The binder, a nanobody, covered a patch of a winged helix-turn-helix transcriptional regulator from Streptomyces, where helical surfaces met neighbouring loops and strands and charged side chains surrounded a small hydrophobic area. All structures and outcomes here were computed, and none was measured at the bench.

Target sequence: MIRMDVAQPPWRRIAAALEQRIADGTYASGSRLPGTVPLSVEFGVAPSTVAKAVQDLKRRGLVTASPGWGTFVV

Starting nanobody: QVQLVESGGGLVQAGGSLRLSCAASGFTSPPKISAWYRQAPGKEREWVAAINRNQDNIKYADSVKGRFTISRDNAKNTVYLQMNSLKPEDTAVYYCYVLDYRLYWGQGTQVTVSA

Structure prediction before any mutation:
């Protein structure tokens, strides 16, 4: 189990939250993930922090990028 | 309820091979995403490989690319990790992970690679 304690970079906290939303169906398979800017407003962080979280999800196979069309839940 | 049971761990010499299995029960259909993680002594748990239900989205950590192969048998609801060319650095407890409605973890299986 990944710990969510003190010293966690903000992007890990965001990645964990998005992962949970993917799992529970808040973001359905095949749907487009909200953009970096809306998510940055929601989480109160810079867009680059959200981008890093999304890149982690992409690396782990939970989302896929379609250049020009957005990021989609697998 | 859902259970993930890993098997296939053990002691192997460097250069050898092992195949890990993760049997999943309690799912009504094959899990959406299955993955393997590992945790070496004194290190954080790290992601190793992932495969989706349809087997058309397969990903590996850079440290294992070309040596490990993740696969699944949907009829048996089982996910495998074929580990070839094992190195002492691969020594860890390997955990099965499923993302499907909730996040599920197995109890882990020990892999020890001797020099």
């Amino acid at each position: 189990m990944i710990r969510m304690d003190v010293a966690q970079p903000p992007w890990r906290r965001i990645a964990a939250a998005l992962e949970q939303r993917i799992a529970d169906g808040t973001y359905a398979s095949g749907s487009r993930l909200p953009g970096t800017v809306p998510l940055s407003v929601e989480f109160g962080v810079a867009p680059s922090t959200v981008a890093k979280a999304v890149q982690d999800l992409k690396r782990r196979g939970l989302v896929t990028a379609s250049p020009g069309w957005g990021t989609f839940v697998v | 309820q859902v259970q993930l049971v890993e098997s296939g761990g053990g002691l192997v010499q460097a250069g050898g091979s092992l195949r890990l299995s993760c049997a999943a029960s309690g799912f009504t259909s094959p899990p959406k995403i299955s993955a393997w993680y590992r945790q070496a002594p004194g290190k954080e748990r790290e992601w190793v490989a992932a495969i989706n239900r349809n087997q058309d989205n397969i990903k590996y950590a850079d440290s294992v690319k070309g040596r490990f192969t993740i696969s699944r048998d949907n009829a048996k609801n089982t996910v495998y990790l074929q580990m070839n060319s094992l190195k002492p650095e691969d020594t860890a407890v390997y955990y099965c992970y499923v993302l499907d409605y909730r996040l599920y973890w197995g109890q882990g299986t020990q892999v020890t690679v001797s020099a």

Numbering runs sequentially along each chain, without an antibody scheme. At the outset, the binder's CDR3 lay along the target's helix from E19 to D24, CDR1 reached target I22, S29 and L62, and CDR2 touched target G61 and V74. From the framework, Y37 and W47 met target R60, while E44 formed a salt bridge with target R12.

The first step changed the binder's Y to L at position 97 and R to L at position 102, for a large predicted loss. The model could no longer place the nanobody reliably. Y97 had hydrogen-bonded to target E19, which a leucine side chain cannot do, whereas R102 had only grazed target A23.

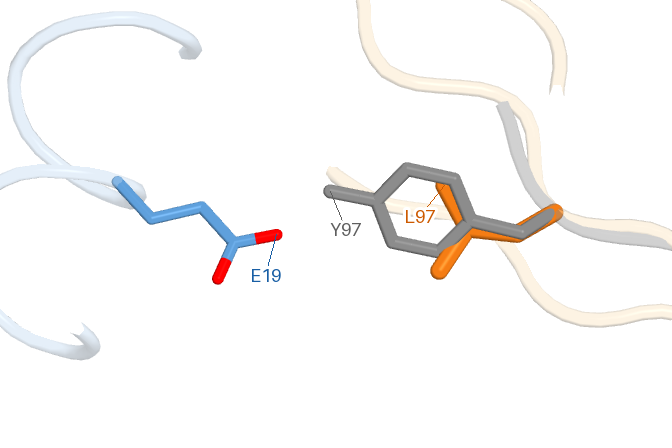
Y to L at position 97 near target E19, overlaid on the earlier pose, with the old side chain gray, the new one orange and target residues blue. The close-ups each come from a single predicted structure, whose polar contacts are dashed; the text counts only contacts that most of the models share.

Y to F at position 97, with L to I at position 103, also brought a large predicted loss and left the pose uncertain. Phenylalanine kept the ring but lacked the hydroxyl for target E19. L103 had rested against target E19 and A23, so either mutation could have contributed.

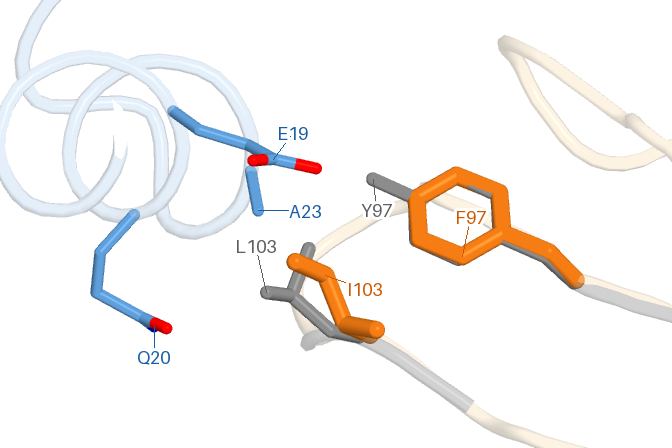
Y to F at position 97 and L to I at position 103, overlaid on the earlier pose near target E19, Q20 and A23.

Next came Y to R at position 97 and Y to D at position 101, and the predicted loss was again large. No dependable complex emerged. Arginine could in principle pair with target E19, but its reach and shape differ from tyrosine's. Y101 had made backbone hydrogen bonds to target A23 and D24 and leaned on D24, which might repel an aspartate.

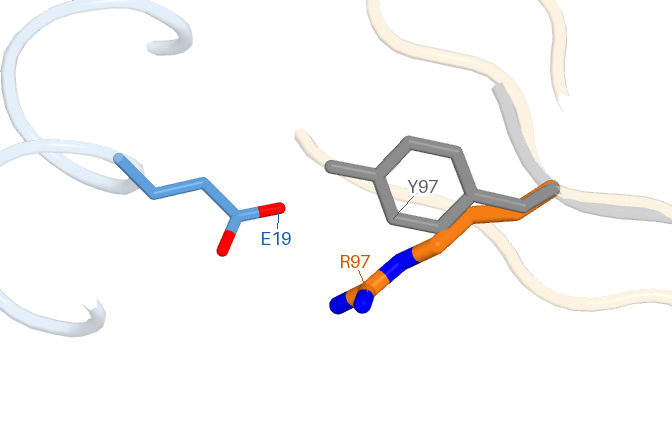
Y to R at position 97, overlaid on the earlier pose near target E19.

Combining Y to F at position 97 with Y to R at position 101 produced a large predicted loss too. Even with a positive charge available for target D24, the pose was unresolved. Every step so far had removed binder Y97, suggesting that its bond to E19 mattered, although it was never mutated alone.

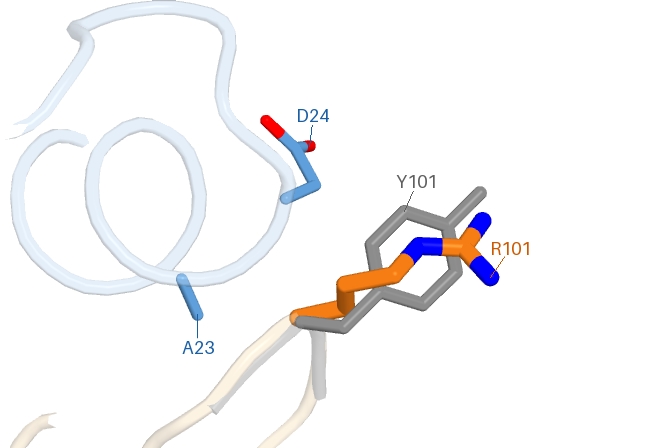
Y to R at position 101, overlaid on the earlier pose near target A23 and D24.

A large predicted loss followed N to R at position 52 and L to R at position 99. Binder N52 had touched target V74, and L99 had nestled among target I22, A23 and L62. The variant had no trustworthy placement, plausibly because both mutations put charge against nonpolar surface.

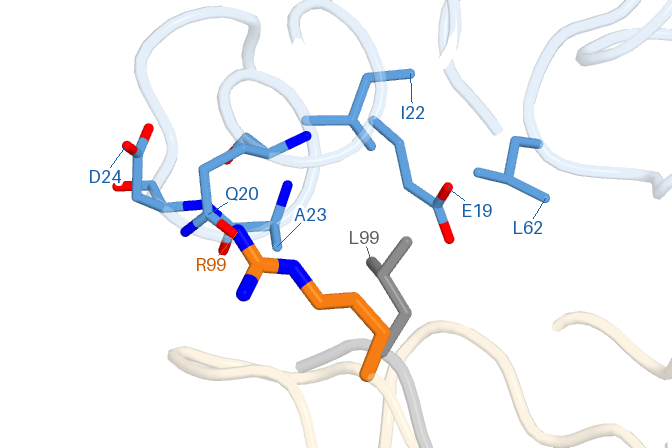
L to R at position 99, overlaid on the earlier pose near target E19, I22, A23 and L62.

On its own, L to F at position 99 gave a large predicted loss. The docking again became uncertain, so hydrophobicity was apparently not enough. A broad, rigid ring may not have fitted where leucine had lain between target I22, A23 and L62. The starting design remained the running best.

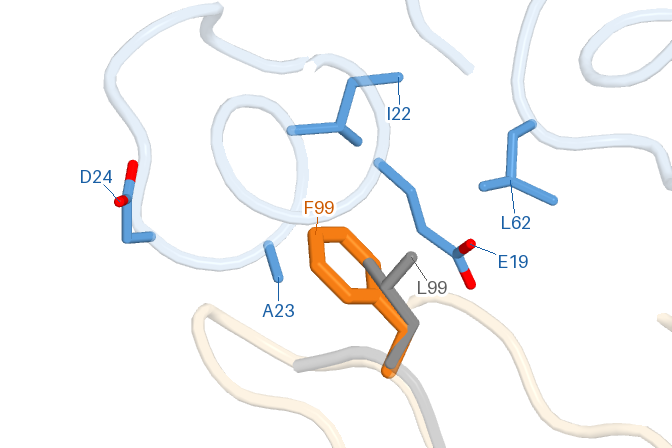
L to F at position 99, overlaid on the earlier pose near target I22, A23 and L62.

The following step, I to Y at position 33 with L to M at position 99, yielded a predicted gain. Isoleucine had touched only target L62; tyrosine kept that contact, lay against target R60 and hydrogen-bonded to its backbone. Methionine retained leucine's partners and reached target E19 too, perhaps because a slim, flexible chain could follow the surface. Elsewhere, binder K59 picked up target G61, while binder K32 lost its bond to target S29. Both mutations entered the running best, their separate shares unknown.

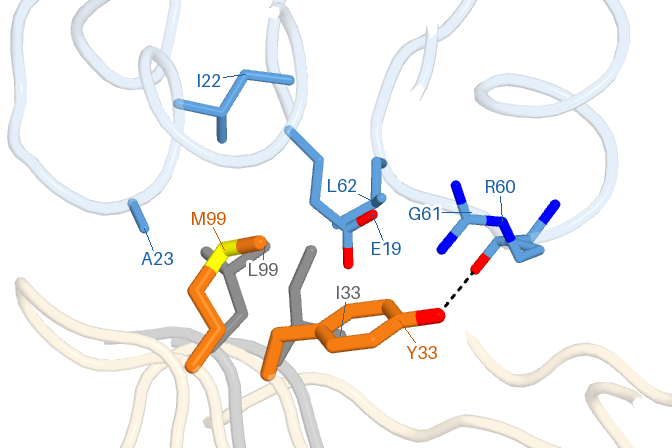
I to Y at position 33 and L to M at position 99, with target E19, I22, A23, R60 and L62.

From there, N to D at position 57 and Y to R at position 101 led to a predicted loss. N57 had hydrogen-bonded to the backbone of target G61 and touched V74, but aspartate, which lacks the amide's hydrogen-bond donor, scarcely reached either. R101 held the backbone bond to target A23, yet gave up tyrosine's packing on D24 and formed no salt bridge in exchange.

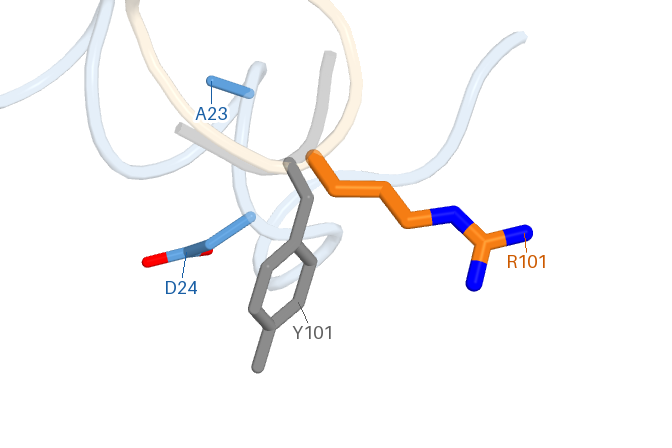
Y to R at position 101, with target A23 and D24.

Y to W at position 101 left the prediction essentially unchanged. Tryptophan preserved both the backbone bond to target A23 and the packing on D24, suggesting that either ring would serve. The running best kept its tyrosine.

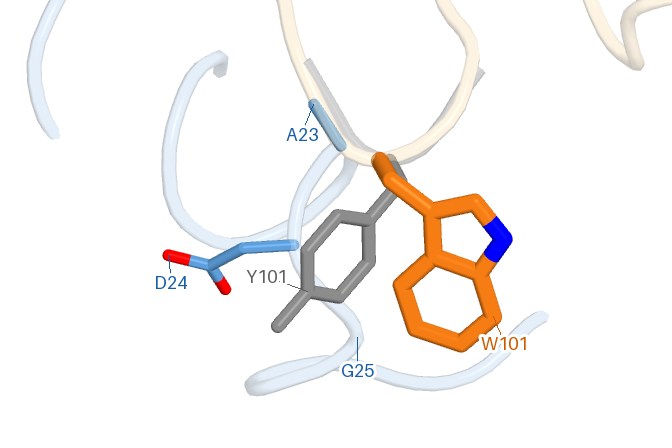
Y to W at position 101, with target A23, D24 and G25.

With K to R at position 32 and R to G at position 102, the result was a predicted gain. Lysine had bonded to the backbone of target I22; arginine, whose guanidinium can donate in several directions, bridged the backbones of I22 and V74 and rested on S29. Binder G102 made a backbone bond to target A23, which R102 had merely brushed, perhaps because glycine let the loop turn more freely. Binder Y33 spread onto target G61 and V74, binder N57 traded those partners for a hydrogen bond to target T64, and binder K59 left G61. The pair was carried forward.

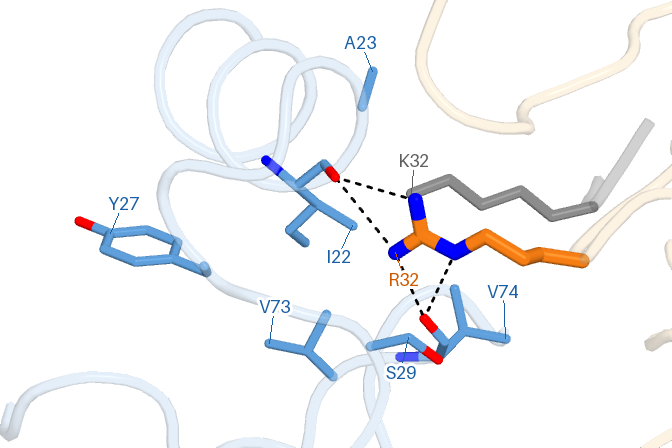
K to R at position 32, with target I22, S29 and V74.

L to I at position 103 then delivered a predicted gain and joined the running best. Both side chains lay against target A23, so the contacts did not explain the difference. Its earlier pairing with F97 had fared badly, which cast further suspicion on removing Y97, although the surrounding sequence had since changed.

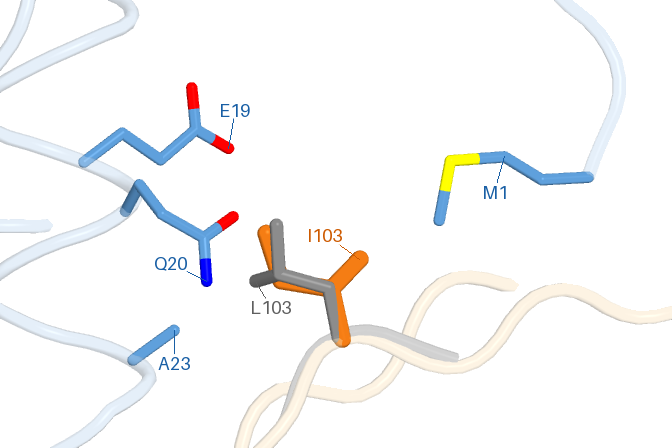
L to I at position 103, with target E19, Q20 and A23.

Mutating Y to N at position 101 and G to F at position 102 caused a large predicted loss. Both binder positions lost their backbone bonds to target A23, and the contact that Y101 by then made with target G25 disappeared. The loop seemed to have loosened from the helix. Binder Y33 also left target V74, and binder N57 slipped from T64 back to G61.

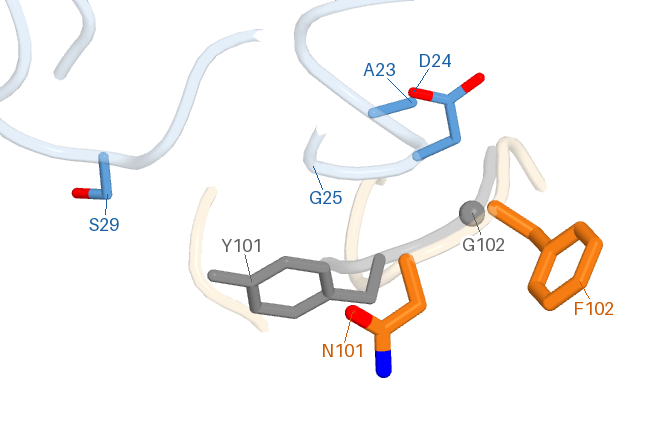
Y to N at position 101 and G to F at position 102, with target A23, D24 and G25.

For R to G at position 32 with I to Q at position 103, the predicted loss was large. Glycine made no lasting contact, forfeiting arginine's bridge between target I22 and V74, and the binder's Y33 and N57 let go of target V74 and T64, respectively. Q103 stayed against target A23 and added a hydrogen bond to target Q20, evidently too little to compensate.

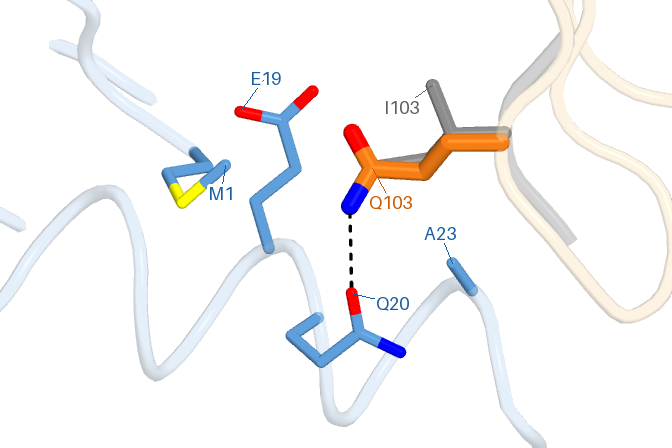
I to Q at position 103, with target E19, Q20 and A23.

A to P at position 50, in CDR2, came out as a predicted loss. Proline pressed against target R60, which alanine had hardly reached, and binder K59 gained a bond to the backbone of target K58. These added contacts did not account for the outcome; proline may have strained the binder's own backbone.

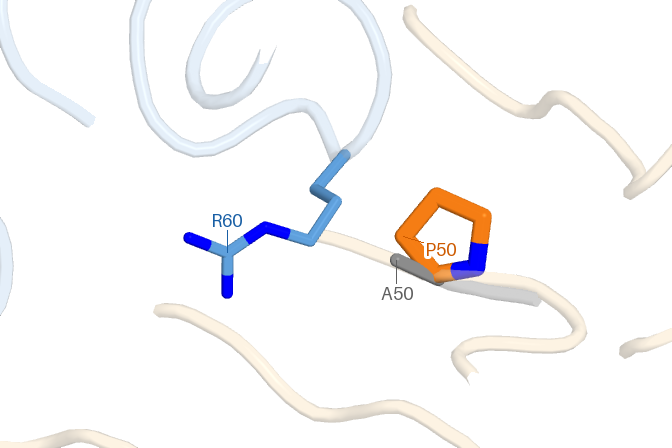
A to P at position 50, with target R60.

Y to E at position 101 and G to Q at position 102 likewise ended in a predicted loss. Glutamate kept the backbone bond to target A23 but lost the packing on G25, and it brought negative charge near target D24. Glutamine lacked glycine's bond to A23, as arginine and phenylalanine had. Binder Y33 withdrew from target G61 and V74, and N57 returned from target T64 to G61.

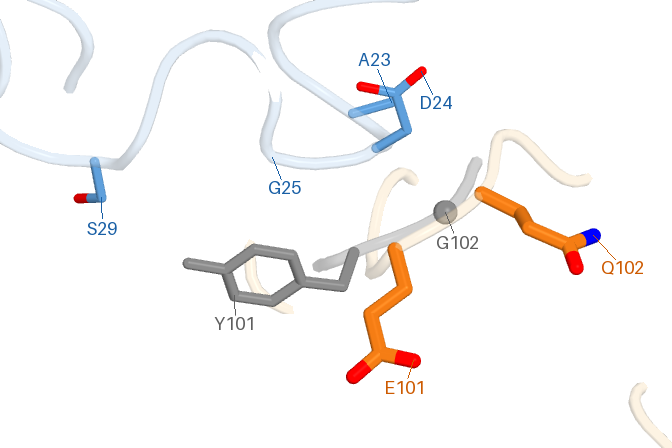
Y to E at position 101 and G to Q at position 102, with target A23, D24 and G25.

Y to Q at position 33, made alone, registered a predicted loss. Glutamine hydrogen-bonded to the backbones of target R60 and G61 and still touched L62, but lost the ring's packing against R60, G61 and V74. Binder N57 again left target T64. Broad aromatic coverage appeared to be worth more here than extra hydrogen bonding.

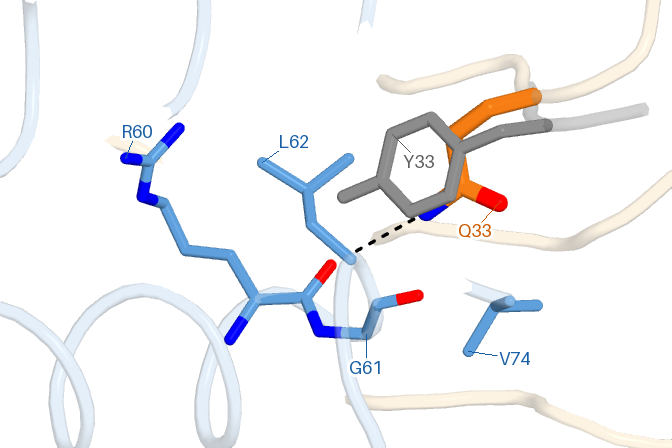
Y to Q at position 33, with target R60, G61, L62 and V74.

The best design overall carried R32, Y33, M99, G102 and I103, with a confidently modelled interface and a large predicted gain over the start.

Final nanobody: QVQLVESGGGLVQAGGSLRLSCAASGFTSPPRYSAWYRQAPGKEREWVAAINRNQDNIKYADSVKGRFTISRDNAKNTVYLQMNSLKPEDTAVYYCYVMDYGIYWGQGTQVTVSA

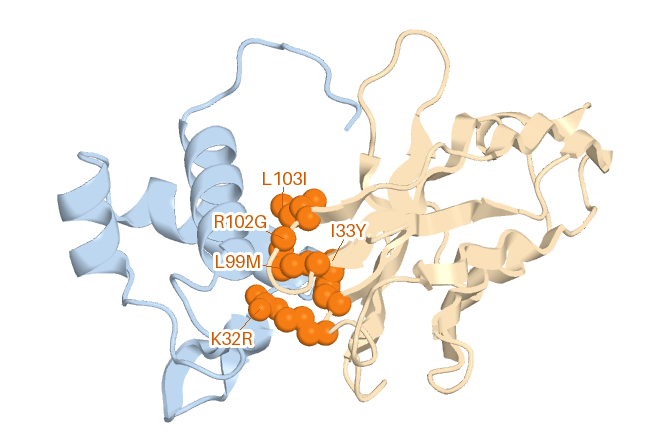
The final complex, with the target pale blue, the binder pale orange and side chains differing from the start as orange spheres.

Against this target, the predictions favored a slim, nonpolar side chain at binder position 99 for target I22, A23 and L62, and a tyrosine at 33 spanning target R60 to L62 and V74. They favored arginine at 32 to link target backbone groups, tyrosine at 97 for target E19, and asparagine at 57 near target T64. Along the helix, the preferred arrangement was an aromatic at 101, glycine at 102 and isoleucine at 103, all meeting target A23. The framework's Y37, E44 and W47 held target R12, R59 and R60, but were never varied. The things to avoid were a ring at 99, proline at 50 and glutamine at 33, and, on the weaker evidence of paired mutations, charge at 57, 99 or 101, a side chain at 102, and removal of R32 or Y97.